# Antibody Fv variants against an M3 family oligoendopeptidase

## The starting design

The starting design was an antibody Fv modelled against a helical surface and the adjoining terminal loop of an M3 family oligoendopeptidase from the TACK group. The target sequence may represent a single domain of that protein.

Target sequence: MPEKITAEDRERVALLQLITNSKHEFNKLSITQLTRLQELIEKKDYSHDKKAQKSKMKLLGKINVRLYELEEGRHPMG

Starting design: VH: QITLKESGPTLVKPTQTLTLTCTFSGFSLSKKYTGESWIRQPPGKALEWLASILSVYYENYNPSLKSRLTVTKDTSKNQVVLTMTNMDPVDTATYYCARVEKFAFRYWGQGTLVTVSS VL: DIQMTQSPSSLSTSVGDRVTITCRASQDINKRLAWYQQKPGKAPKLLIYDATNLQSGVASRFSGSGSGTDFTFTISSLQPEDVATYFCQQDRSKHRTFGQGTKLEIK

The two are predicted to dock like this:
């Protein structure tokens, strides 16, 4: 049965909603949740949509900054 | 024991592109929240920060040099690569790679002197 | 960008003397300051991070103090092996900057 929305799509959306509900904040997500979210976003192919690709790259950058903050205790770039 | 080593050409001509590689030992760059940097020092002069890279998705550049610099990270090779275009004799310097720990440059490579001369 | 100004630019003093080097930031950097030692032909070595914290393996004669814009680096009793150039560096902004250095020599 072909399905356009996968279990991984639902998982990605659920994790993204934690950020949206907190408005600007990755700080409600654990290291495990952030790592999983990054994997799920990396799997989505946006190479044919310049706006979506830019948004994907920007979001992945924010996830990496937050992962660094959780390990090191403050922002990597000041 | 964490070590860093710079490799690349020691002599380049004006207008050429410089490519330097930093190879890490004793630490895996596959950690997506690590921070690595390139810093240079002209002979007898102050240190100048060039670029930092946290991941392939997050890098930052010295704004006076941004148009000439690209930094990339290859976690499978445990390497960070700096590219600097349009080299000029004023760019003659020792180039260091370094890794941040507790927000200071804790680990440094030995440095490589790059001379830019006709 | 945040400008870091060190003084003095060079200093010549005797073994056993107390050495003081200052660093001023052009704007408030809280305690986001590091001190490095660099000997000729070598990479810089981290001595002090977050203005006051001695890096592991660094001799206790080295210390740092200050917050905001004014910072001090001290060697309580100069040893022959301390001949080097010393640099401060701020990490408050994403565009890290260094002081111009202080060359320390023995009379």

Residues are numbered sequentially along each chain, without an antibody numbering scheme. All structures and binding effects here are computed predictions, and experiments might show something different.

The heavy chain covered the helices. Its Tyr57 reached target Glu42, Met57 and Leu60, while its Tyr33, Leu54, Ser55 and Tyr58 lined the stretch from target Gly61 to Glu71. The light chain met the terminal loop, where its Asp50 and Asp91 formed salt bridges with target Arg74. Each trial made one mutation in the parent sequence, meaning the best design up to that point.

## Trial 1: light-chain R92L

Light-chain Arg92 in CDR-L3, which only grazed target Gly78, was replaced with leucine. Computed binding stayed about level, and the parent sequence was kept. Leu92 made no lasting contact, suggesting that neither side chain contributed much here.

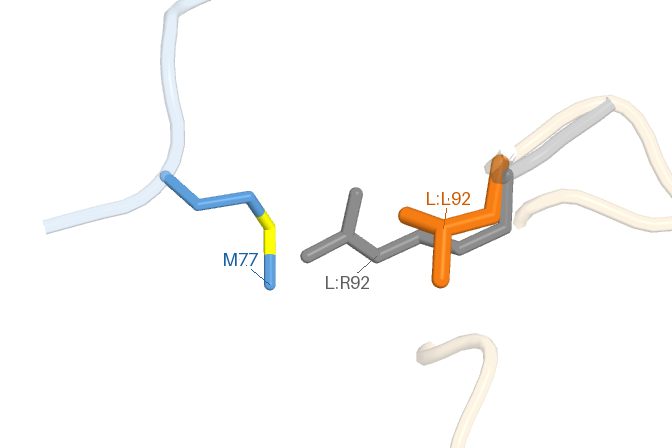
Light-chain R92L near target Met77, with the parent laid onto the new pose, the old side chain in gray, the new one in orange and target residues in blue. Only one of the repeated predictions is pictured each time, with dashes for its possible hydrogen bonds; only those that persist from model to model count as bonds in the text.

## Trial 2: heavy-chain Y58N

Asparagine replaced heavy-chain Tyr58, a CDR-H2 residue resting against target Gly61, Val65 and Met77. The variant was predicted to bind worse and was dropped. It gave no reliable pose, but a short polar side chain would probably cover this nonpolar patch less well than a ring.

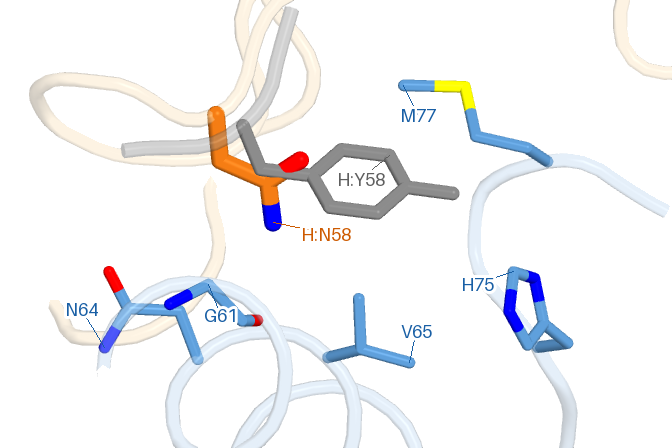
Heavy-chain Y58N laid onto the parent's pose, with target Gly61, Val65 and Met77.

## Trial 3: heavy-chain L54Y

Heavy-chain Leu54 in CDR-H2 sat among target Asn64, Val65, Tyr68 and Pro76 and was mutated to tyrosine. The modelled interaction got weaker, so leucine stayed. The variant could not be placed with confidence. One possible explanation is that a space suited to leucine could not accommodate a longer, rigid ring.

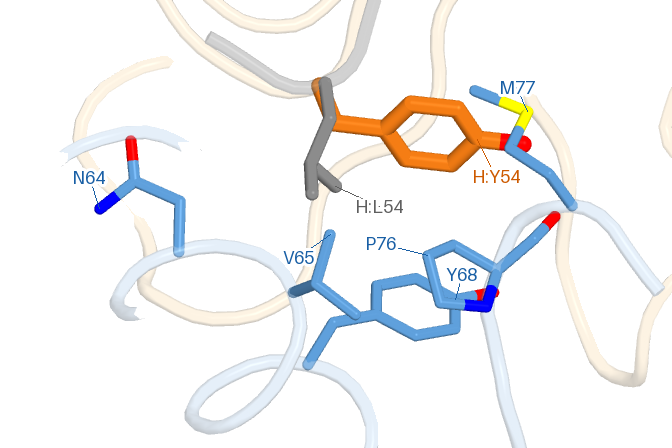
Heavy-chain L54Y laid onto the parent's pose, among target Asn64, Val65, Tyr68 and Pro76.

## Trial 4: light-chain K94R

Light-chain Lys94 in CDR-L3, which lay against target Met77 and shared a backbone hydrogen bond with it, became arginine. Computed binding went down, and the mutation was discarded. No dependable pose emerged. Since the charge was preserved, the bulkier end of arginine may have been responsible.

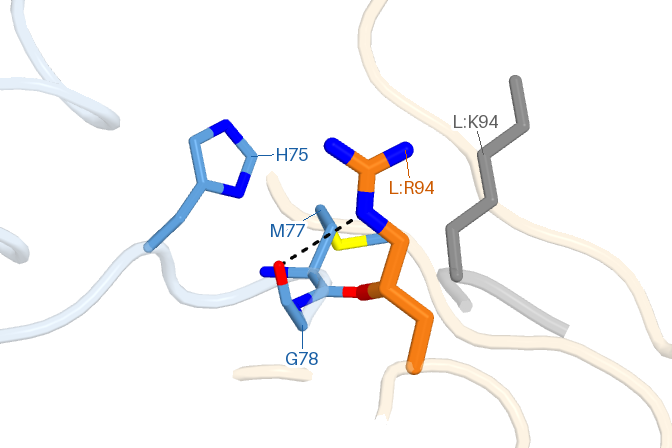
Light-chain K94R beside target His75, Met77 and Gly78.

## Trial 5: heavy-chain G35F

Phenylalanine was introduced at heavy-chain Gly35 in CDR-H1, which had no stable contact with the target. The modelled interface improved, and G35F entered the parent sequence. The new ring packed against target Tyr68, probably filling space that glycine had left empty.

That gain apparently outweighed several losses. Heavy-chain Tyr33 no longer packed against target Glu71, heavy-chain Leu54 left target Pro76, and light-chain Lys94 lost its backbone hydrogen bond to target Met77.

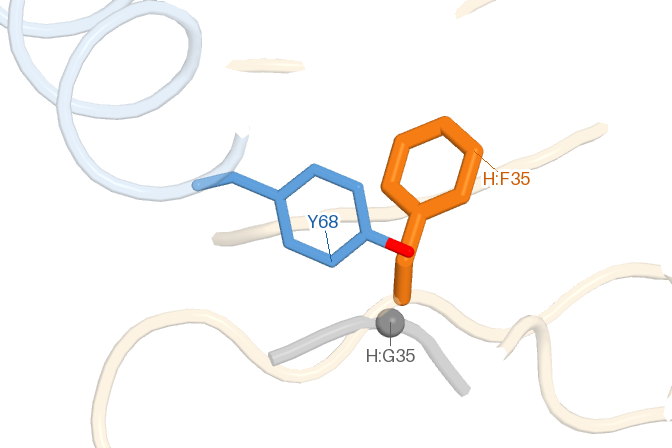
Heavy-chain G35F beside target Tyr68.

## Trial 6: heavy-chain Y33H

Heavy-chain Tyr33 in CDR-H1, then touching target Leu67 and Tyr68, was changed to histidine. The variant was predicted to bind about as well as the parent sequence and was not adopted. His33 kept the Leu67 contact and gave up Tyr68, but hydrogen-bonded to target Glu71. The polar gain may have offset the lost packing.

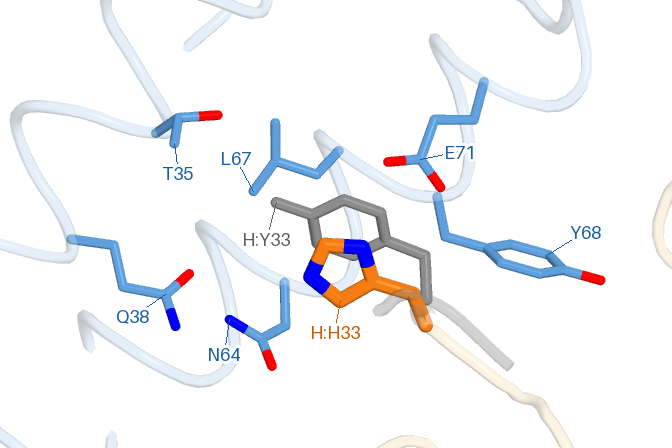
Heavy-chain Y33H with nearby target residues, including Leu67, Tyr68 and Glu71.

## Trial 7: heavy-chain Y57I

Isoleucine replaced heavy-chain Tyr57 in CDR-H2, which hydrogen-bonded to target Glu42 and packed against Glu42, Met57 and Leu60. The modelled interface deteriorated, and tyrosine was retained. The new pose was uncertain, but isoleucine has neither a hydroxyl for the carboxylate nor a flat ring for packing, and either absence could have mattered.

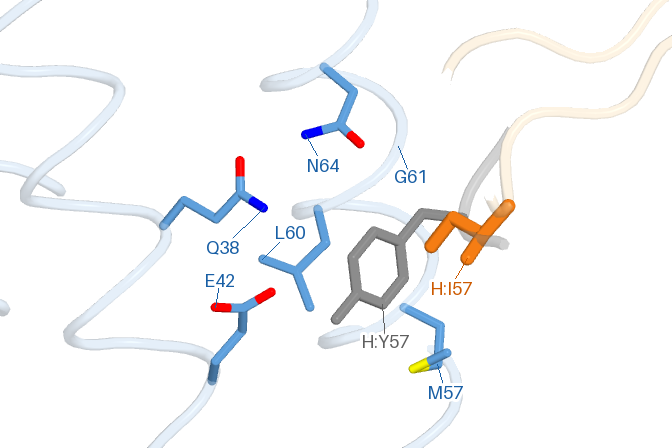
Heavy-chain Y57I laid onto the parent's pose, with target Glu42, Met57 and Leu60.

## Trial 8: heavy-chain Y57L

The same heavy-chain Tyr57, with its contacts to target Glu42, Met57 and Leu60, was next mutated to leucine. This variant was predicted to bind more weakly and was set aside. The pose shifted, leaving Leu57 against target Lys58.

Heavy-chain Lys32 gained packing with target Leu67 and a salt bridge to target Glu71, which also accepted a hydrogen bond from heavy-chain Tyr33. However, heavy-chain Ser55 lost its hydrogen bond to target Asn64, and light-chain Asp50 lost its salt bridge to target Arg74. These distant changes suggested that Tyr57 helped to position the whole Fv.

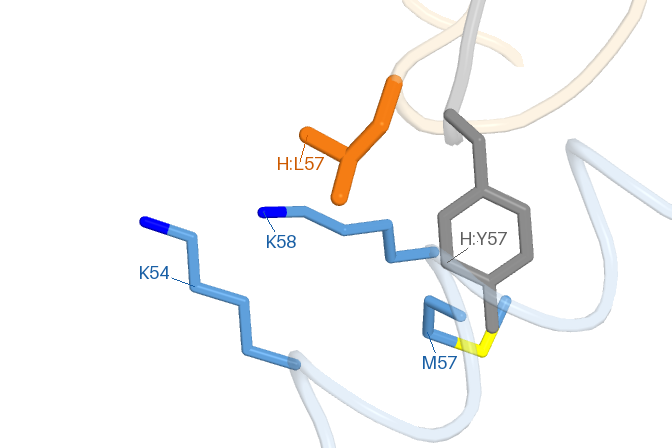
Heavy-chain Y57L with the parent laid onto the new pose, near target Lys54, Met57 and Lys58.

## Trial 9: light-chain R32Y

Light-chain Arg32 in CDR-L1, which lay against target Arg74 despite their shared positive charge, was exchanged for tyrosine. The modelled interaction was essentially unchanged, so the parent sequence stood. Tyr32 also packed against Arg74. Removing the like charge brought no clear benefit, perhaps because light-chain Asp50 and Asp91 already tempered the repulsion.

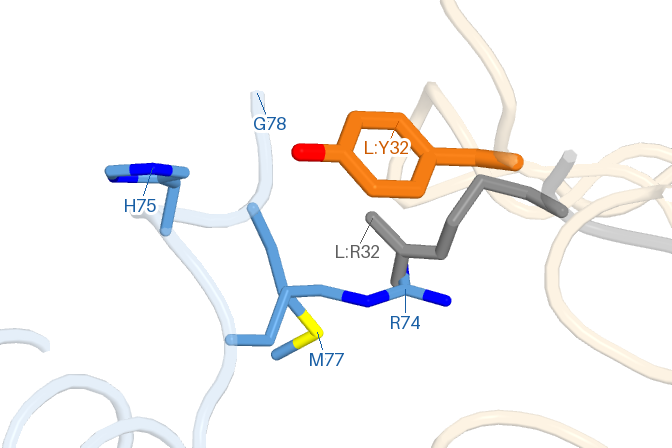
Light-chain R32Y beside target Arg74, His75, Met77 and Gly78.

## Trial 10: heavy-chain Y57A

Heavy-chain Tyr57, still spanning target Glu42, Met57 and Leu60, was mutated to alanine. Computed binding fell, and the mutation was not kept. Ala57 touched only target Met57. Heavy-chain Tyr33 regained its packing with target Glu71, and light-chain Lys94 its backbone bond to target Met77, but these apparently did not make up for the lost Glu42 and Leu60 contacts.

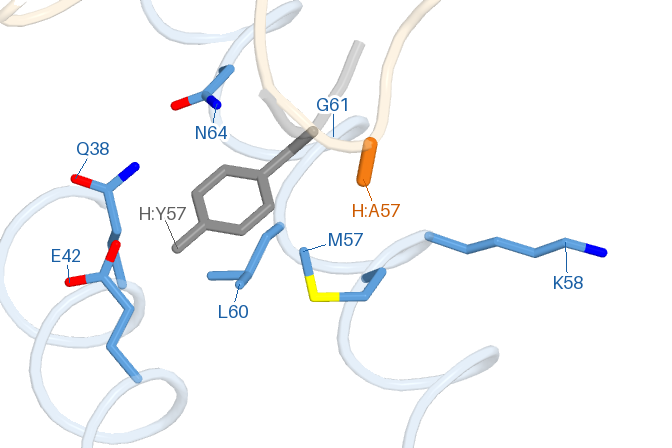
Heavy-chain Y57A with surrounding target residues, including Glu42, Met57 and Leu60.

## Trial 11: light-chain R96A

Light-chain Arg96 in CDR-L3 was mutated to alanine. It had hydrogen-bonded to the backbone of target Pro76 in the starting design but held no steady contact in the current parent sequence. The variant was predicted to bind better, and R96A was carried forward.

Ala96 and heavy-chain Trp49 both packed against target Met77, and light-chain Asp91 gained a backbone hydrogen bond with target Gly78. Heavy-chain Phe103 lost its contact with target Tyr68. Removing a long, charged side chain probably let the methionine settle between the two antibody chains.

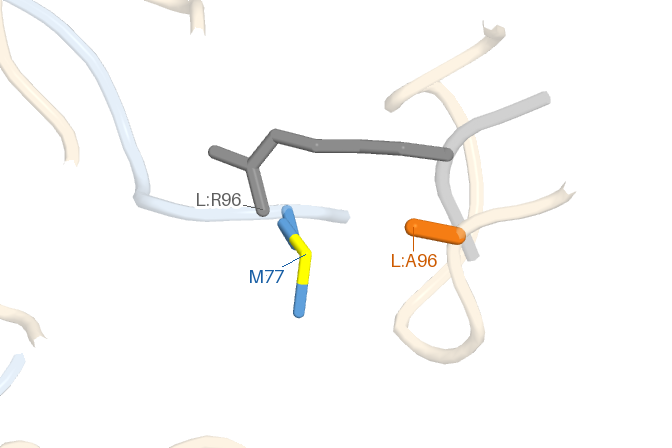
Light-chain R96A beside target Met77.

## Trial 12: light-chain K94W

Tryptophan replaced light-chain Lys94, which by now only brushed target Met77 and Gly78. The modelled interaction became much weaker, and lysine stayed.

Trp94 packed against target Pro76 and Met77, and other contacts formed with target Glu71, Glu72 and Gly78. Meanwhile, heavy-chain Phe35 lost Pro76 and Met77, and heavy-chain Tyr33 lost target Asn64. The indole may have drawn the terminal loop away from a more favorable seat on the heavy chain.

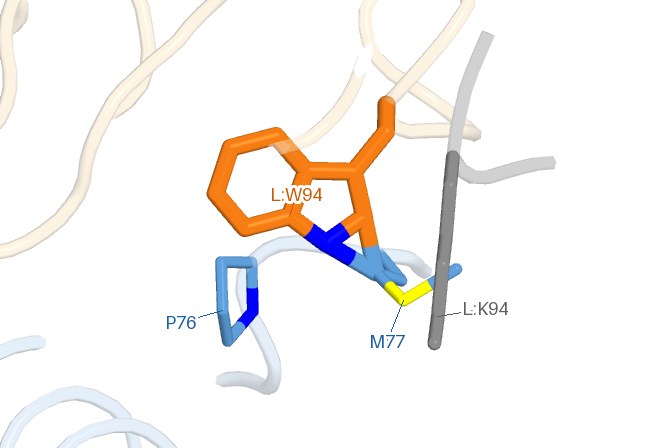
Light-chain K94W with target Pro76 and Met77.

## Trial 13: heavy-chain V56K

Heavy-chain Val56 in CDR-H2, in marginal contact with target Met57, became lysine. Computed binding went up, and V56K joined the parent sequence. Lys56 itself had no persistent partner on the target. Light-chain Lys94 recovered its backbone bond to target Met77, while heavy-chain Tyr33 lost its packing with target Tyr68. These contacts did not clearly explain the gain.

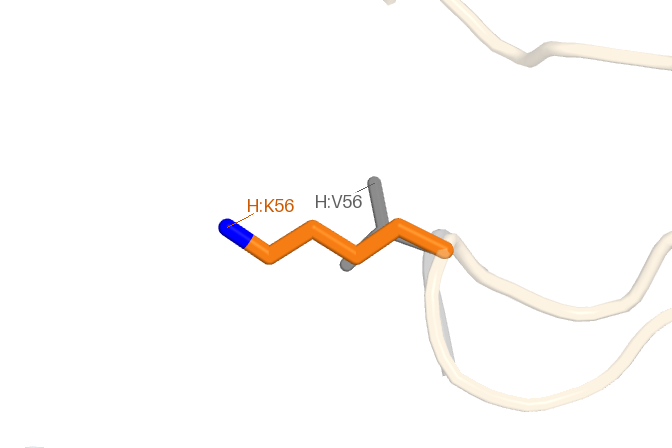
Heavy-chain V56K, with no target residue close enough to be drawn.

## Trial 14: heavy-chain F35Y

Heavy-chain Phe35, now against target Tyr68, Pro76 and Met77, was mutated to tyrosine. The variant was predicted to bind more tightly and became the parent sequence. Tyr35 kept the Tyr68 and Pro76 contacts, while heavy-chain Val100 picked up Met77.

Heavy-chain Tyr58 lost target Gly61, and light-chain Arg32 and Lys94 lost hydrogen bonds to the backbone of target His75 and Met77, respectively. The added hydroxyl showed no hydrogen bond to the target, so the benefit may have come from repacking around Met77.

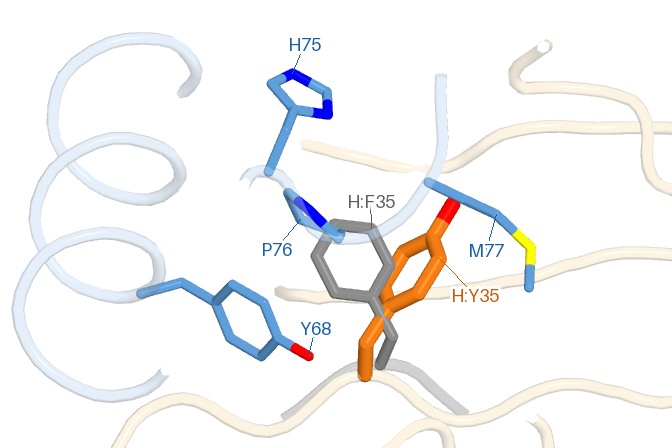
Heavy-chain F35Y with target Tyr68, His75, Pro76 and Met77.

## Trial 15: light-chain D50Y

Light-chain Asp50 in CDR-L2, a salt-bridge partner of target Arg74, was changed to tyrosine. Computed binding dropped sharply, and aspartate was retained. Tyr50 found no stable contact. The loss of negative charge was the likely cause, especially with light-chain Arg32 still close to the target arginine.

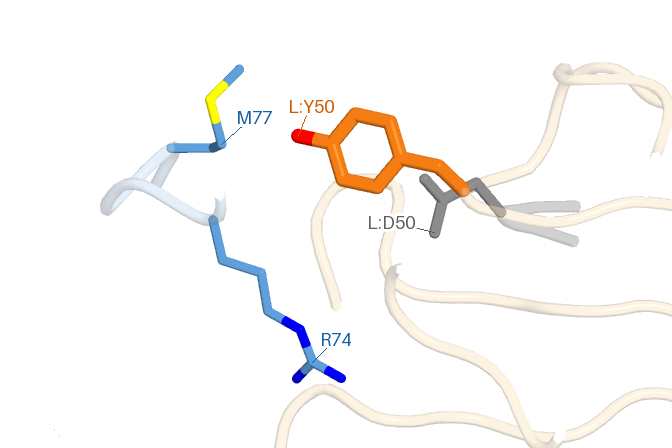
Light-chain D50Y near target Arg74 and Met77.

## Trial 16: heavy-chain Y35I

Isoleucine replaced heavy-chain Tyr35, which rested against target Tyr68 and Pro76. The modelled interface deteriorated greatly, and the mutation was rejected. Ile35 touched the same residues, and light-chain Arg32 regained its hydrogen bond to the backbone of target His75, so the contacts alone did not account for the result. A broad aromatic face may fit against tyrosine and proline better than a branched aliphatic group does.

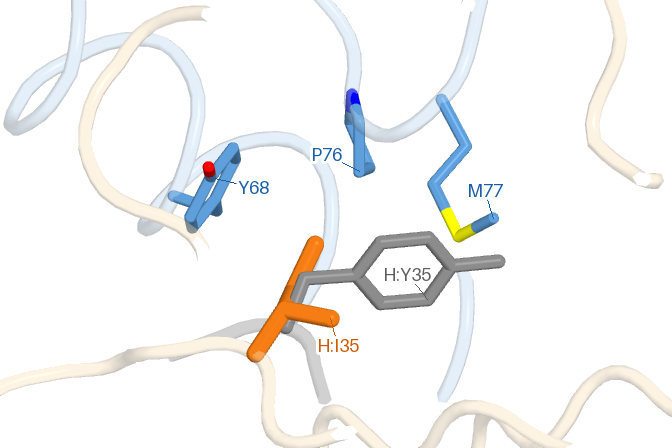
Heavy-chain Y35I with target Tyr68, Pro76 and Met77.

## Trial 17: heavy-chain Y57R

Heavy-chain Tyr57, hydrogen-bonded to target Glu42 and lying against target Met57 and Leu60, was mutated to arginine. The variant was predicted to bind far worse, leaving the parent sequence in place. No trustworthy pose was obtained. Arginine could in principle pair with Glu42, but its flexible, charged side chain was probably a poor substitute for the ring on the neighboring nonpolar surface.

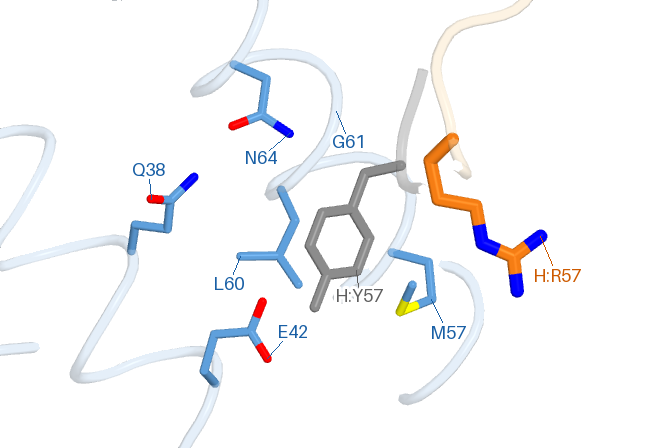
Heavy-chain Y57R with surrounding target residues, including Glu42, Met57 and Leu60.

## The best-ranked design

The best design of the series was the trial 14 variant, which differed from the start by heavy-chain G35Y+V56K and light-chain R96A. It was predicted to bind far better than the starting design, and its interface was modelled with confidence.

Final design: VH: QITLKESGPTLVKPTQTLTLTCTFSGFSLSKKYTYESWIRQPPGKALEWLASILSKYYENYNPSLKSRLTVTKDTSKNQVVLTMTNMDPVDTATYYCARVEKFAFRYWGQGTLVTVSS VL: DIQMTQSPSSLSTSVGDRVTITCRASQDINKRLAWYQQKPGKAPKLLIYDATNLQSGVASRFSGSGSGTDFTFTISSLQPEDVATYFCQQDRSKHATFGQGTKLEIK

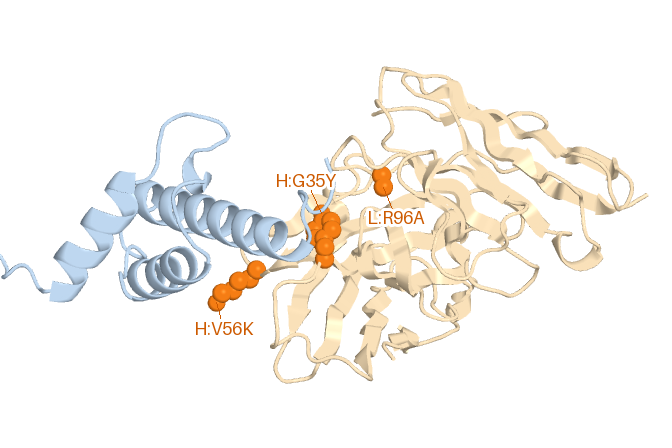
The whole final complex, with the target in pale blue, the binder in pale orange and the side chains that differ from the start as orange spheres.

## What the predictions favor against this target

Along the helices, the predictions favored tyrosine at heavy-chain position 57, where it combined a hydrogen bond to target Glu42 with packing against target Met57 and Leu60. Isoleucine, leucine, alanine and arginine all lowered computed binding. Heavy-chain position 35 did best with an aromatic ring against target Tyr68 and Pro76, with tyrosine ahead of phenylalanine. Heavy-chain Leu54 and Tyr58 were preferred around target Val65, although each was compared with only one alternative. Lysine was favored over valine at heavy-chain position 56 for reasons that remained unclear.

At the terminal loop, the predictions favored an acidic light-chain Asp50 facing target Arg74, alongside light-chain Asp91, which was never varied. They also favored a small side chain at light-chain position 96, apparently leaving room for target Met77. Light-chain positions 32 and 92 and heavy-chain position 33 each tolerated the one substitution tried.

By these predictions, a design should avoid replacing heavy-chain Tyr57, removing the rings at heavy-chain positions 35 and 58, giving up the salt bridge at light-chain position 50, or adding bulk at heavy-chain position 54 or light-chain position 94.